A valine on one of the target's strands lies at the heart of this binding site, with arginines and acidic residues along the same strand and a partly acidic helix nearby. The target is a bacterial DUF503 domain-containing protein, and the binder is a 118-residue nanobody. None of the binders here has been made or assayed, so every structure and outcome is computed.

Target sequence: MVVASQTWELSLHGCASLKQKRSVIRSLRDRLRSKFNVSVAETGLQDVHARALLTIAVVSSDGRLVQSVLDKADRLVEEHGVATIVRVDREVY

Starting binder: QVQLVESGGGLVQPGGSLRLSCVASGFTSSSSITNWFRQAPGKEREFVAGVNGGTGRLYYADSVKGRFTVSRDDAKNTVYLQMNSLKPEDTGVYYCKRYTLSPSESLWGQGTQVTVSS

Backbone model:
């Protein structure tokens, strides 16, 4: 059994308000949930409109599947175009 | 058994340079994520720089951009942190963290002390 998470720190170009940020983050969350069987939440920097911490979590008996999901999710976020990835981190539990 | 070992820390004067190494044993992977963190006494561990081996993308905290460079030697299972133009605020214990596939693990090294002082 493998339980893992991936966290992105995102720079949110053009967001001038927390309202705009919440819309961008909701779009990313909805896209990630639509494509992958993961839990998704904003996990930090909630009061900063130009930045966000976004985390996904995944569980499987197959570590290769876990890595594939995390890699594809990273590509989805990178290619979504509304945010720039400032850093990425992974954790296995 | 999978292990990470950091080395290359030491005492340097402001403006000096150090190169840290993070050597992995017990597995091989060119697609791993490796991040460097640091922790000063009484402070929380903070991100410094990193590399996503799968995409080749490099990441730097704002405080180190232009001064620090991440590189790697996949044949030696090693990731380097070249630290130039060091400042007293760079002082701390530097840790590498690495995600691996075979086995599927997230690992921390023991840390290497960097002290920047006159």
């Amino acid at each position: 059994m493998v339980v893992a998470s991936q966290t992105w720190e995102l720079s949110l170009h053009g967001c001038a308000s927390l309202k705009q940020k919440r819309s961008v983050i909701r779009s990313l969350r909805d896209r990630l949930r639509s494509k992958f069987n993961v839990s998704v939440a904003e996990t930090g920097l909630q009061d900063v409109h130009a930045r966000a911490l976004l985390t996904i979590a995944v569980v499987s008996s197959d570590g290769r599947l876990v890595q594939s999901v995390l890699d594809k999710a990273d590509r989805l976020v990178e290619e979504h175009g509304v945010a720039t990835i400032v850093r990425v981190d992974r954790e296995v539990y | 058994q999978v292990q990470l070992v950091e080395s290359g820390g030491g005492l340097v004067q402001p403006g000096g340079s150090l190169r840290l190494s993070c050597v992995a044993s017990g597995f091989t992977s060119s697609s791993s994520i490796t991040n460097w963190f640091r922790q000063a006494p009484g402070k929380e561990r903070e991100f410094v720089a990193g590399v996503n081996g799968g995409t080749g993308r490099l990441y730097y905290a704002d405080s180190v951009k232009g001064r620090f460079t991440v590189s790697r030697d996949d044949a030696k299972n090693t990731v380097y942190l070249q630290m130039n133009s060091l400042k007293p605020e760079d002082t701390g214990v530097y840790y590498c963290k690495r995600y691996t596939l075979s086995p599927s693990e997230s690992l921390w090294g023991q840390g290497t002390q960097v002290t920047v002082s006159s």

Numbering runs sequentially along each chain and follows no antibody scheme. In the starting model, the binder's I33, N35, F47, Y59, K97 and Y99 line the target strand from I85 to V92. The binder's N52 and R57 reach the helical target residues D74 and E78.

## Round 1: N52V

With N52V in place, the target is predicted to be engaged less well than by the starting design. N52, in CDR2, hydrogen bonds to the target's D74, whereas valine only grazes D74 and V88. The binder's R57 gains a salt bridge to D74, but K97 and Y99 lose packing against the target strand. Valine cannot donate a side-chain hydrogen bond, which probably makes it a poor neighbour for a carboxylate. The swap is dropped.

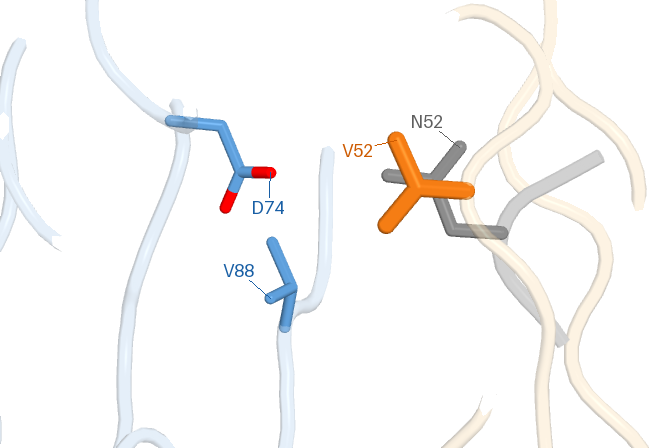
N52V beside target D74 and V88, with the old side chain in gray, the new one in orange and target residues in blue. Dashes in these pictures mark polar contacts in a single prediction; the text counts only contacts that most of the models share.

## Round 2: T55R and E105Q

Carrying T55R and E105Q, the binder plausibly binds better, according to the prediction. In CDR2, T55 hardly reaches the target's D74. Arginine forms salt bridges with both D74 and E78 and lies against the target's R75 despite their like charges, while the binder's R57 gives up its packing on E78. In CDR3, residue 105 only brushes target V92 before and after.

A long cationic side chain suits two acids one helical turn apart, so R55 is the likelier contributor, although the swaps are not separated here. Both are carried forward.

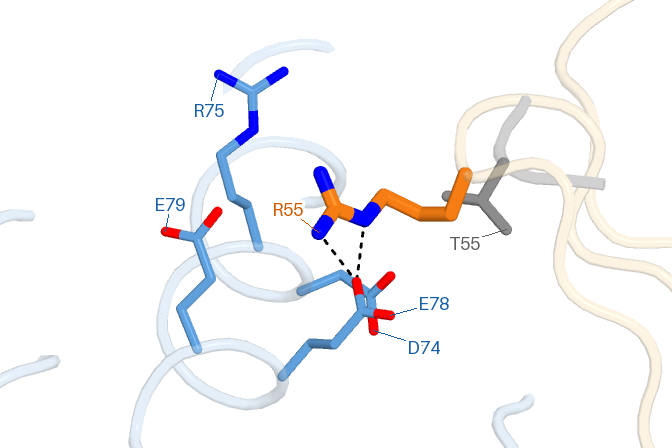
T55R with target D74, R75, E78 and E79.

## Round 3: R55T and R57S

For R55T with R57S, the computed call is weaker binding than the best design so far. T55 rests on the target's D71 and makes neither of the salt bridges to D74 and E78. S57 replaces a further salt bridge to E78 with a hydrogen bond. The acidic helix loses both of its cationic partners, a likely cause of the decline, and neither swap is kept.

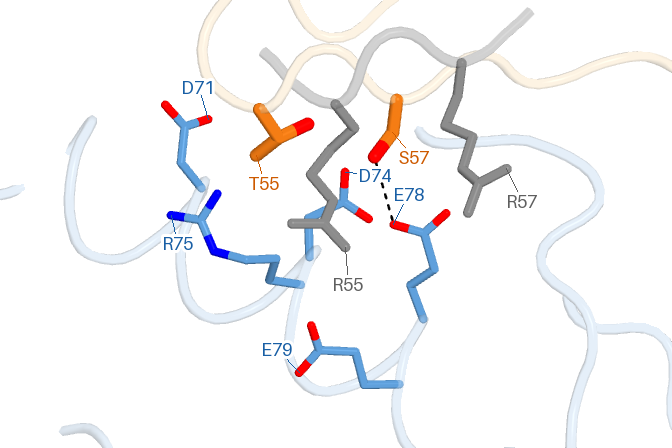
R55T and R57S with target D71, D74, R75, E78 and E79.

## Round 4: S31R and Y59F

Introducing S31R and Y59F brings a large decline in predicted binding. Beforehand, S31 in CDR1 hydrogen bonds to the target's Q67, and Y59 in CDR2 lies along the target strand from I85 to V88. The variant adopts no reliable bound position, so its contacts cannot be read. Either the bulkier residue at 31 or the missing hydroxyl at 59 could be responsible, and both swaps are discarded.

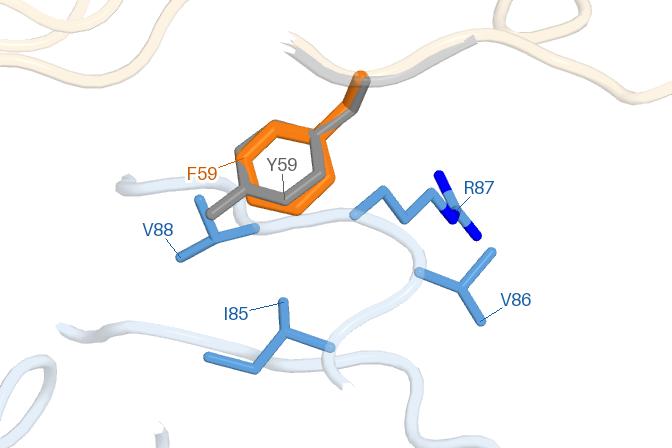
Y59F, laid onto the earlier design's pose, with target I85, V86, R87 and V88.

## Round 5: I33L

The I33L variant appears in the model to bind about as strongly as the best design so far. I33, in CDR1, packs against the target's R90, and leucine keeps this contact while adding D89. Elsewhere, the binder's N52 and R57 gain packing on target V88 and E78, while R55 loses its contacts with D74 and R75. Either aliphatic side chain seems able to cover this part of the strand. I33 stays.

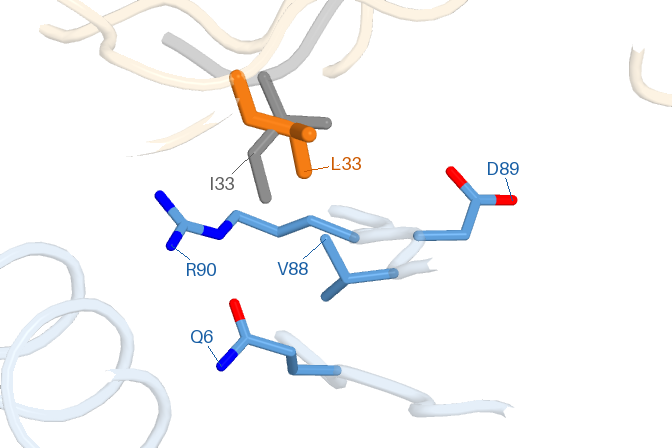
I33L with target Q6, V88, D89 and R90.

## Round 6: S29T

With S29T in place, the target is expected to be engaged about as well as by the best design so far. Neither serine nor threonine at this CDR1 position makes a lasting contact with the target, so the added methyl group presumably has nothing to act on. The swap is not adopted.

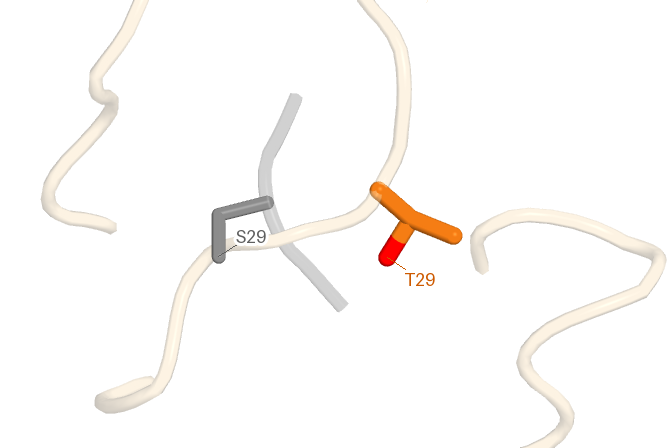
S29T, with the old binder laid onto the new pose and no target residue close enough to be drawn.

## Round 7: F27L and Y59R

With F27L and Y59R, the binder is predicted to bind far worse. F27, in CDR1, has no stable contact with the target, while Y59 covers target I85 to V88. The variant cannot be placed with confidence. Arginine would exchange a flat ring for a positive charge near the target's R87, which may be unfavourable, but an effect of L27 on the shape of CDR1 cannot be excluded. Both are set aside.

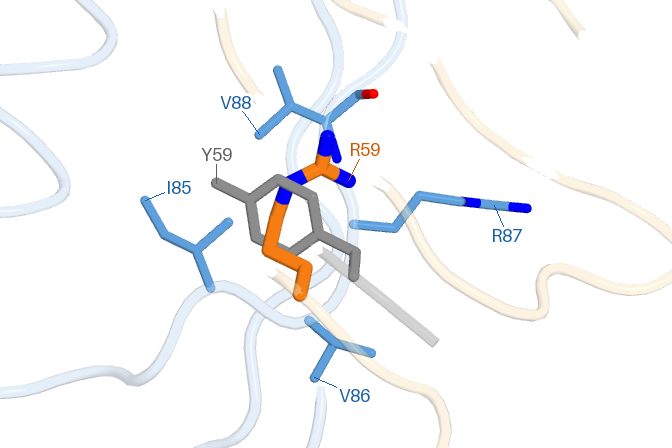
Y59R with target I85, V86, R87 and V88.

## Round 8: S29R

For S29R, the computed call is no real difference from the best design so far. Arginine is much longer than serine and carries a charge, yet it too finds no steady partner on the target. Together with S29T, this suggests that binder position 29 lies outside the working interface. S29 is retained.

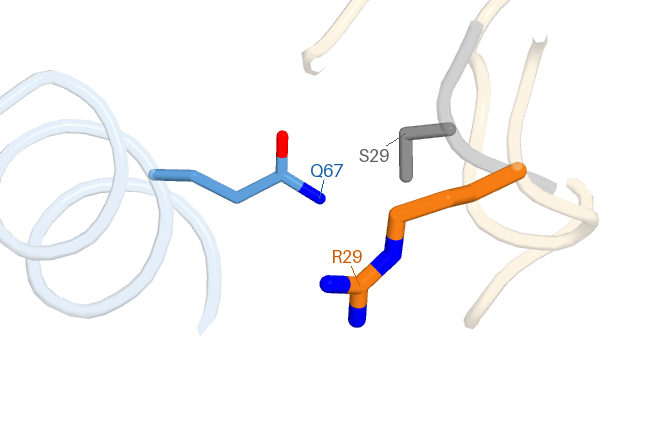
S29R with target Q67.

## Round 9: Y99R

Introducing Y99R produces a steep fall in predicted binding. Y99, in CDR3, packs against the target's R90 and V92, and the arginine variant yields no dependable pose. An aromatic ring can lie against both an arginine and a valine. A second arginine would probably cover the valine less well and repel R90. Y99 stays.

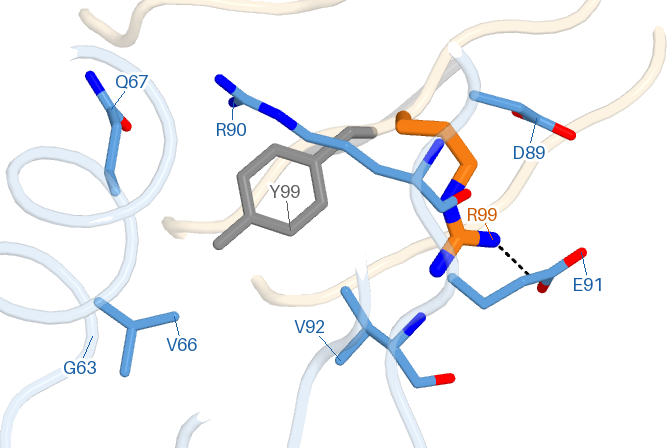
Y99R with target G63, V66, Q67, D89, R90, E91 and V92.

## Round 10: S31G

The S31G variant seems, in the prediction, to bind about as strongly as the best design so far. Glycine gives up the hydrogen bond from the binder's S31 to the target's Q67 and makes no regular contact in its place. That bond therefore appears to contribute little, perhaps because water can satisfy both partners equally well. The swap is not carried forward.

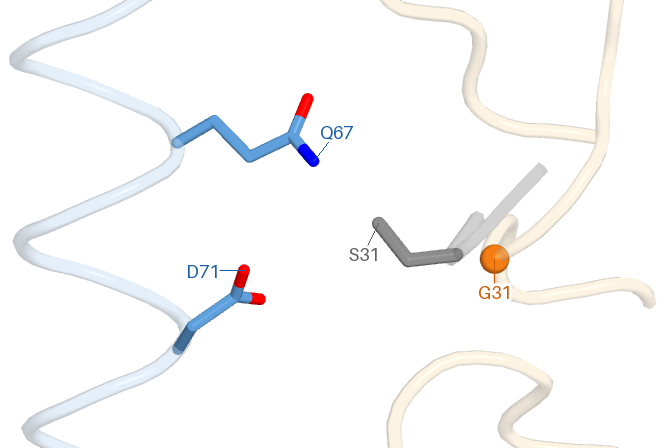
S31G with target Q67 and D71.

## Round 11: R57Y

With R57Y in place, the modelled engagement of the target is far worse. R57, in CDR2, forms a salt bridge with the target's E78, and the tyrosine variant has no well-defined bound position. Tyrosine is neutral and more rigid, so the loss of a flexible, charged partner for E78 is a reasonable explanation. R57 is kept.

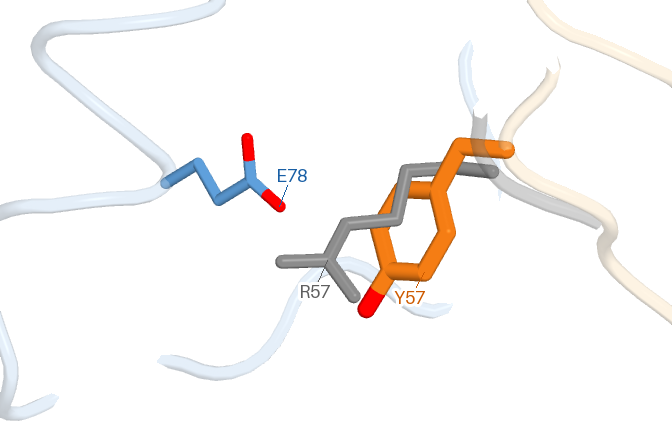
R57Y, laid onto the earlier design's pose, with target E78.

## Round 12: F27G and R57Y

Carrying F27G and R57Y, the binder is expected to bind much worse than the best design so far. The binder's F27 has no steady target contact to lose, while R57 again surrenders its salt bridge to target E78, and no trustworthy pose emerges. R57Y alone has a similar result, so this round says little about glycine at 27. Neither swap is taken up.

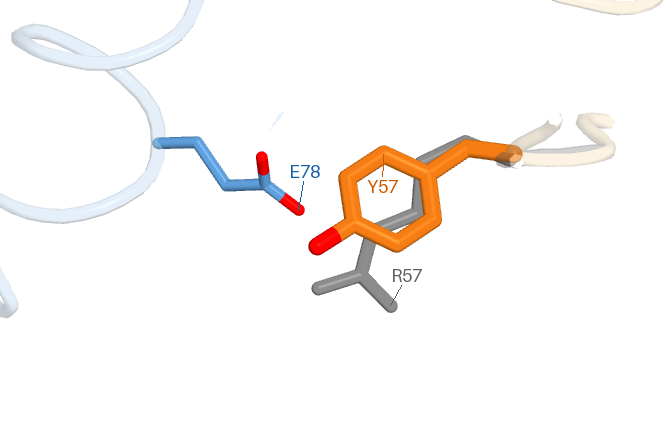
The R57Y swap of this pair, laid onto the earlier design's pose, with target E78.

## Round 13: S104L

For S104L, the computed call is stronger binding than the best design so far. S104, in CDR3, packs against the target's V2, whereas leucine rests on the helical G63. Glycine has no side chain and leaves a patch of helix surface open, which a larger nonpolar residue can plausibly cover. The binder's Y99 also gains a hydrogen bond to target Q67, and N52 gains packing on target V88, so some of the benefit may come from a better overall fit. S104L joins T55R and E105Q.

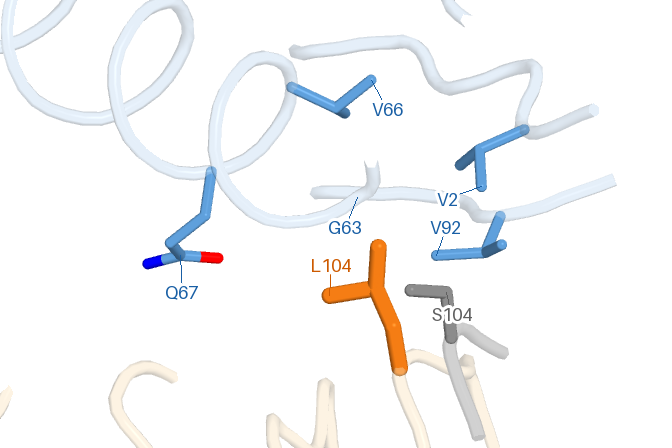
S104L with target V2, G63, V66, Q67 and V92.

## Round 14: R55V and Y59W

Introducing R55V and Y59W causes a large drop in predicted binding. V55 has no persistent target contact, so its position's salt bridges to D74 and E78 disappear. W59 still lies on target V86, R87 and V88 but misses I85. The binder's R57 picks up a salt bridge to D74, but N52 loses its hydrogen bond there, and both I33 and N52 lose their packing on V88. Helix and strand contacts suffer together, and the blame cannot be divided. Both swaps are dropped.

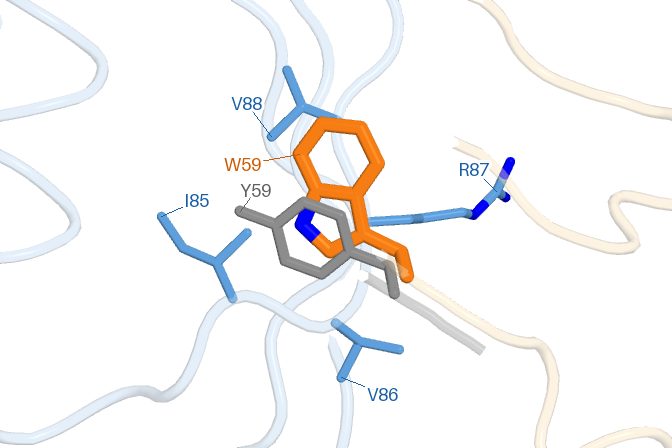
Y59W with target I85, V86, R87 and V88.

## Round 15: S32W

The S32W variant appears in the model to bind far less strongly than the best design so far. S32, in CDR1, only skims the target's R90, and with tryptophan the binder finds no convincing pose. So slight a contact does not explain the result, although the large ring may crowd the interface or reshape the loop. S32 stays.

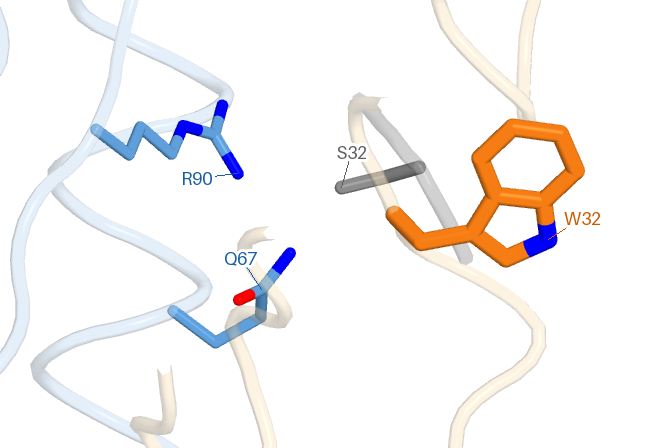
S32W, laid onto the earlier design's pose, with target Q67 and R90.

## Round 16: R55G

With R55G in place, the target is predicted to be engaged much less well. Glycine removes the side chain that bridges target D74 and E78 and packs on R75, and no reliable pose remains. This single swap supports the importance of R55. Since binders with threonine or valine here still adopt a pose, the resulting run of four glycines may also leave CDR2 too flexible. R55 is retained.

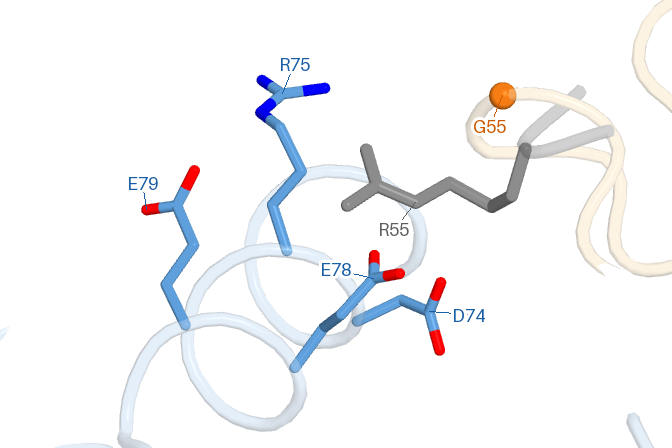
R55G with target D74, R75, E78 and E79.

## Round 17: Y59F

With Y59F alone, the binder is predicted to bind far worse than the best design so far. The swap removes only the hydroxyl from the ring lying on target I85 to V88, yet the complex can no longer be modelled with confidence. Y59 shows no steady hydrogen bond in the best design so far, so its contacts do not account for this sensitivity. The result suggests that Y59F could by itself explain round 4. Tyrosine stays.

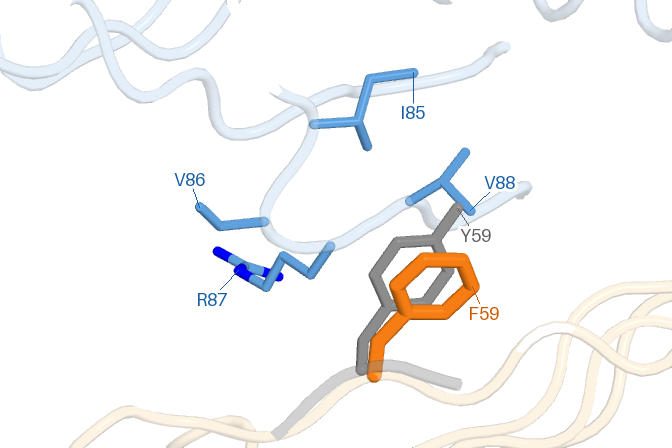
Y59F alone, laid onto the earlier design's pose, with target I85, V86, R87 and V88.

## Round 18: R55T and R57S

For R55T with R57S, now in the presence of L104, the computed call is much weaker binding. T55 packs on the target's R75 and S57 hydrogen bonds to E78, but the salt bridges from both positions are gone. The binder's Y59 gains a hydrogen bond to target D74 while losing its packing on V86 and R87, and N52 loses V88. The two arginines may therefore help hold CDR2 against the strand as well as the helix. The pair is not kept.

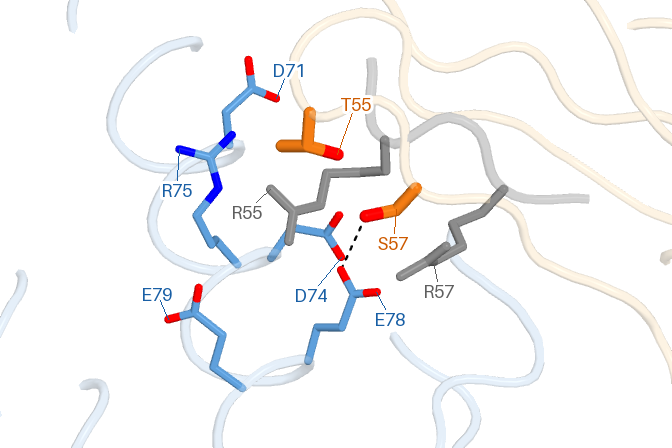
R55T and R57S in the L104 background, with target D71, D74, R75, E78 and E79.

## Round 19: R57N

Introducing R57N leads to a large decline in predicted binding. Asparagine is shorter than arginine and uncharged, so it cannot reproduce the salt bridge to the target's E78, and the variant has no dependable pose. Every replacement tried at binder position 57 is neutral and appears only in variants that fare worse, which points to a need for the positive charge. R57 stays.

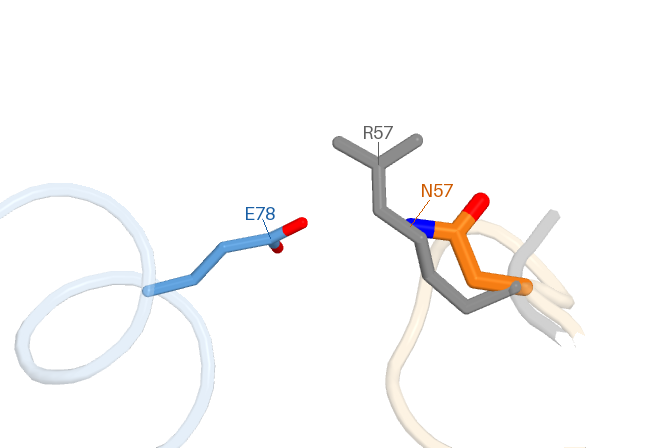
R57N, laid onto the earlier design's pose, with target E78.

## The resulting design

The best design overall is that of round 13, carrying T55R, E105Q and S104L. It is predicted to bind far better than the starting design, with moderate confidence in the modelled interface.

Final binder: QVQLVESGGGLVQPGGSLRLSCVASGFTSSSSITNWFRQAPGKEREFVAGVNGGRGRLYYADSVKGRFTVSRDDAKNTVYLQMNSLKPEDTGVYYCKRYTLSPLQSLWGQGTQVTVSS

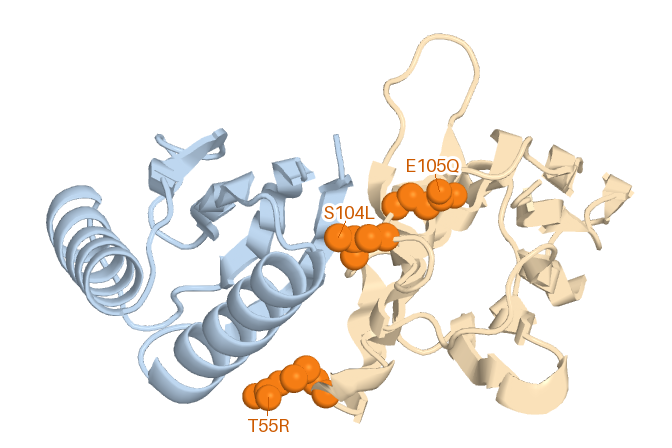
The final complex, with the target in pale blue, the binder in pale orange and side chains that differ from the start as orange spheres.

## What the target wants

At the target's acidic helix, the predictions favor arginines at binder positions 55 and 57, pairing with D74 and E78, and a hydrogen-bonding asparagine at 52 beside D74. Along the strand, they favor tyrosine at 59 over target I85 to V88 and tyrosine at 99 against R90 and V92. An aliphatic residue suits position 33, and leucine is preferred to serine at 104, where it covers target G63. The binder's N35, F47, D62, K97 and S106 also contact the target in the model, but their preferences are untested.

The predictions argue against neutral residues at 55 and 57, valine at 52, arginine at 99, tryptophan at 32 and replacing Y59, even with phenylalanine. Swaps at 29 and removal of the side chain at 31 are expected to make little difference.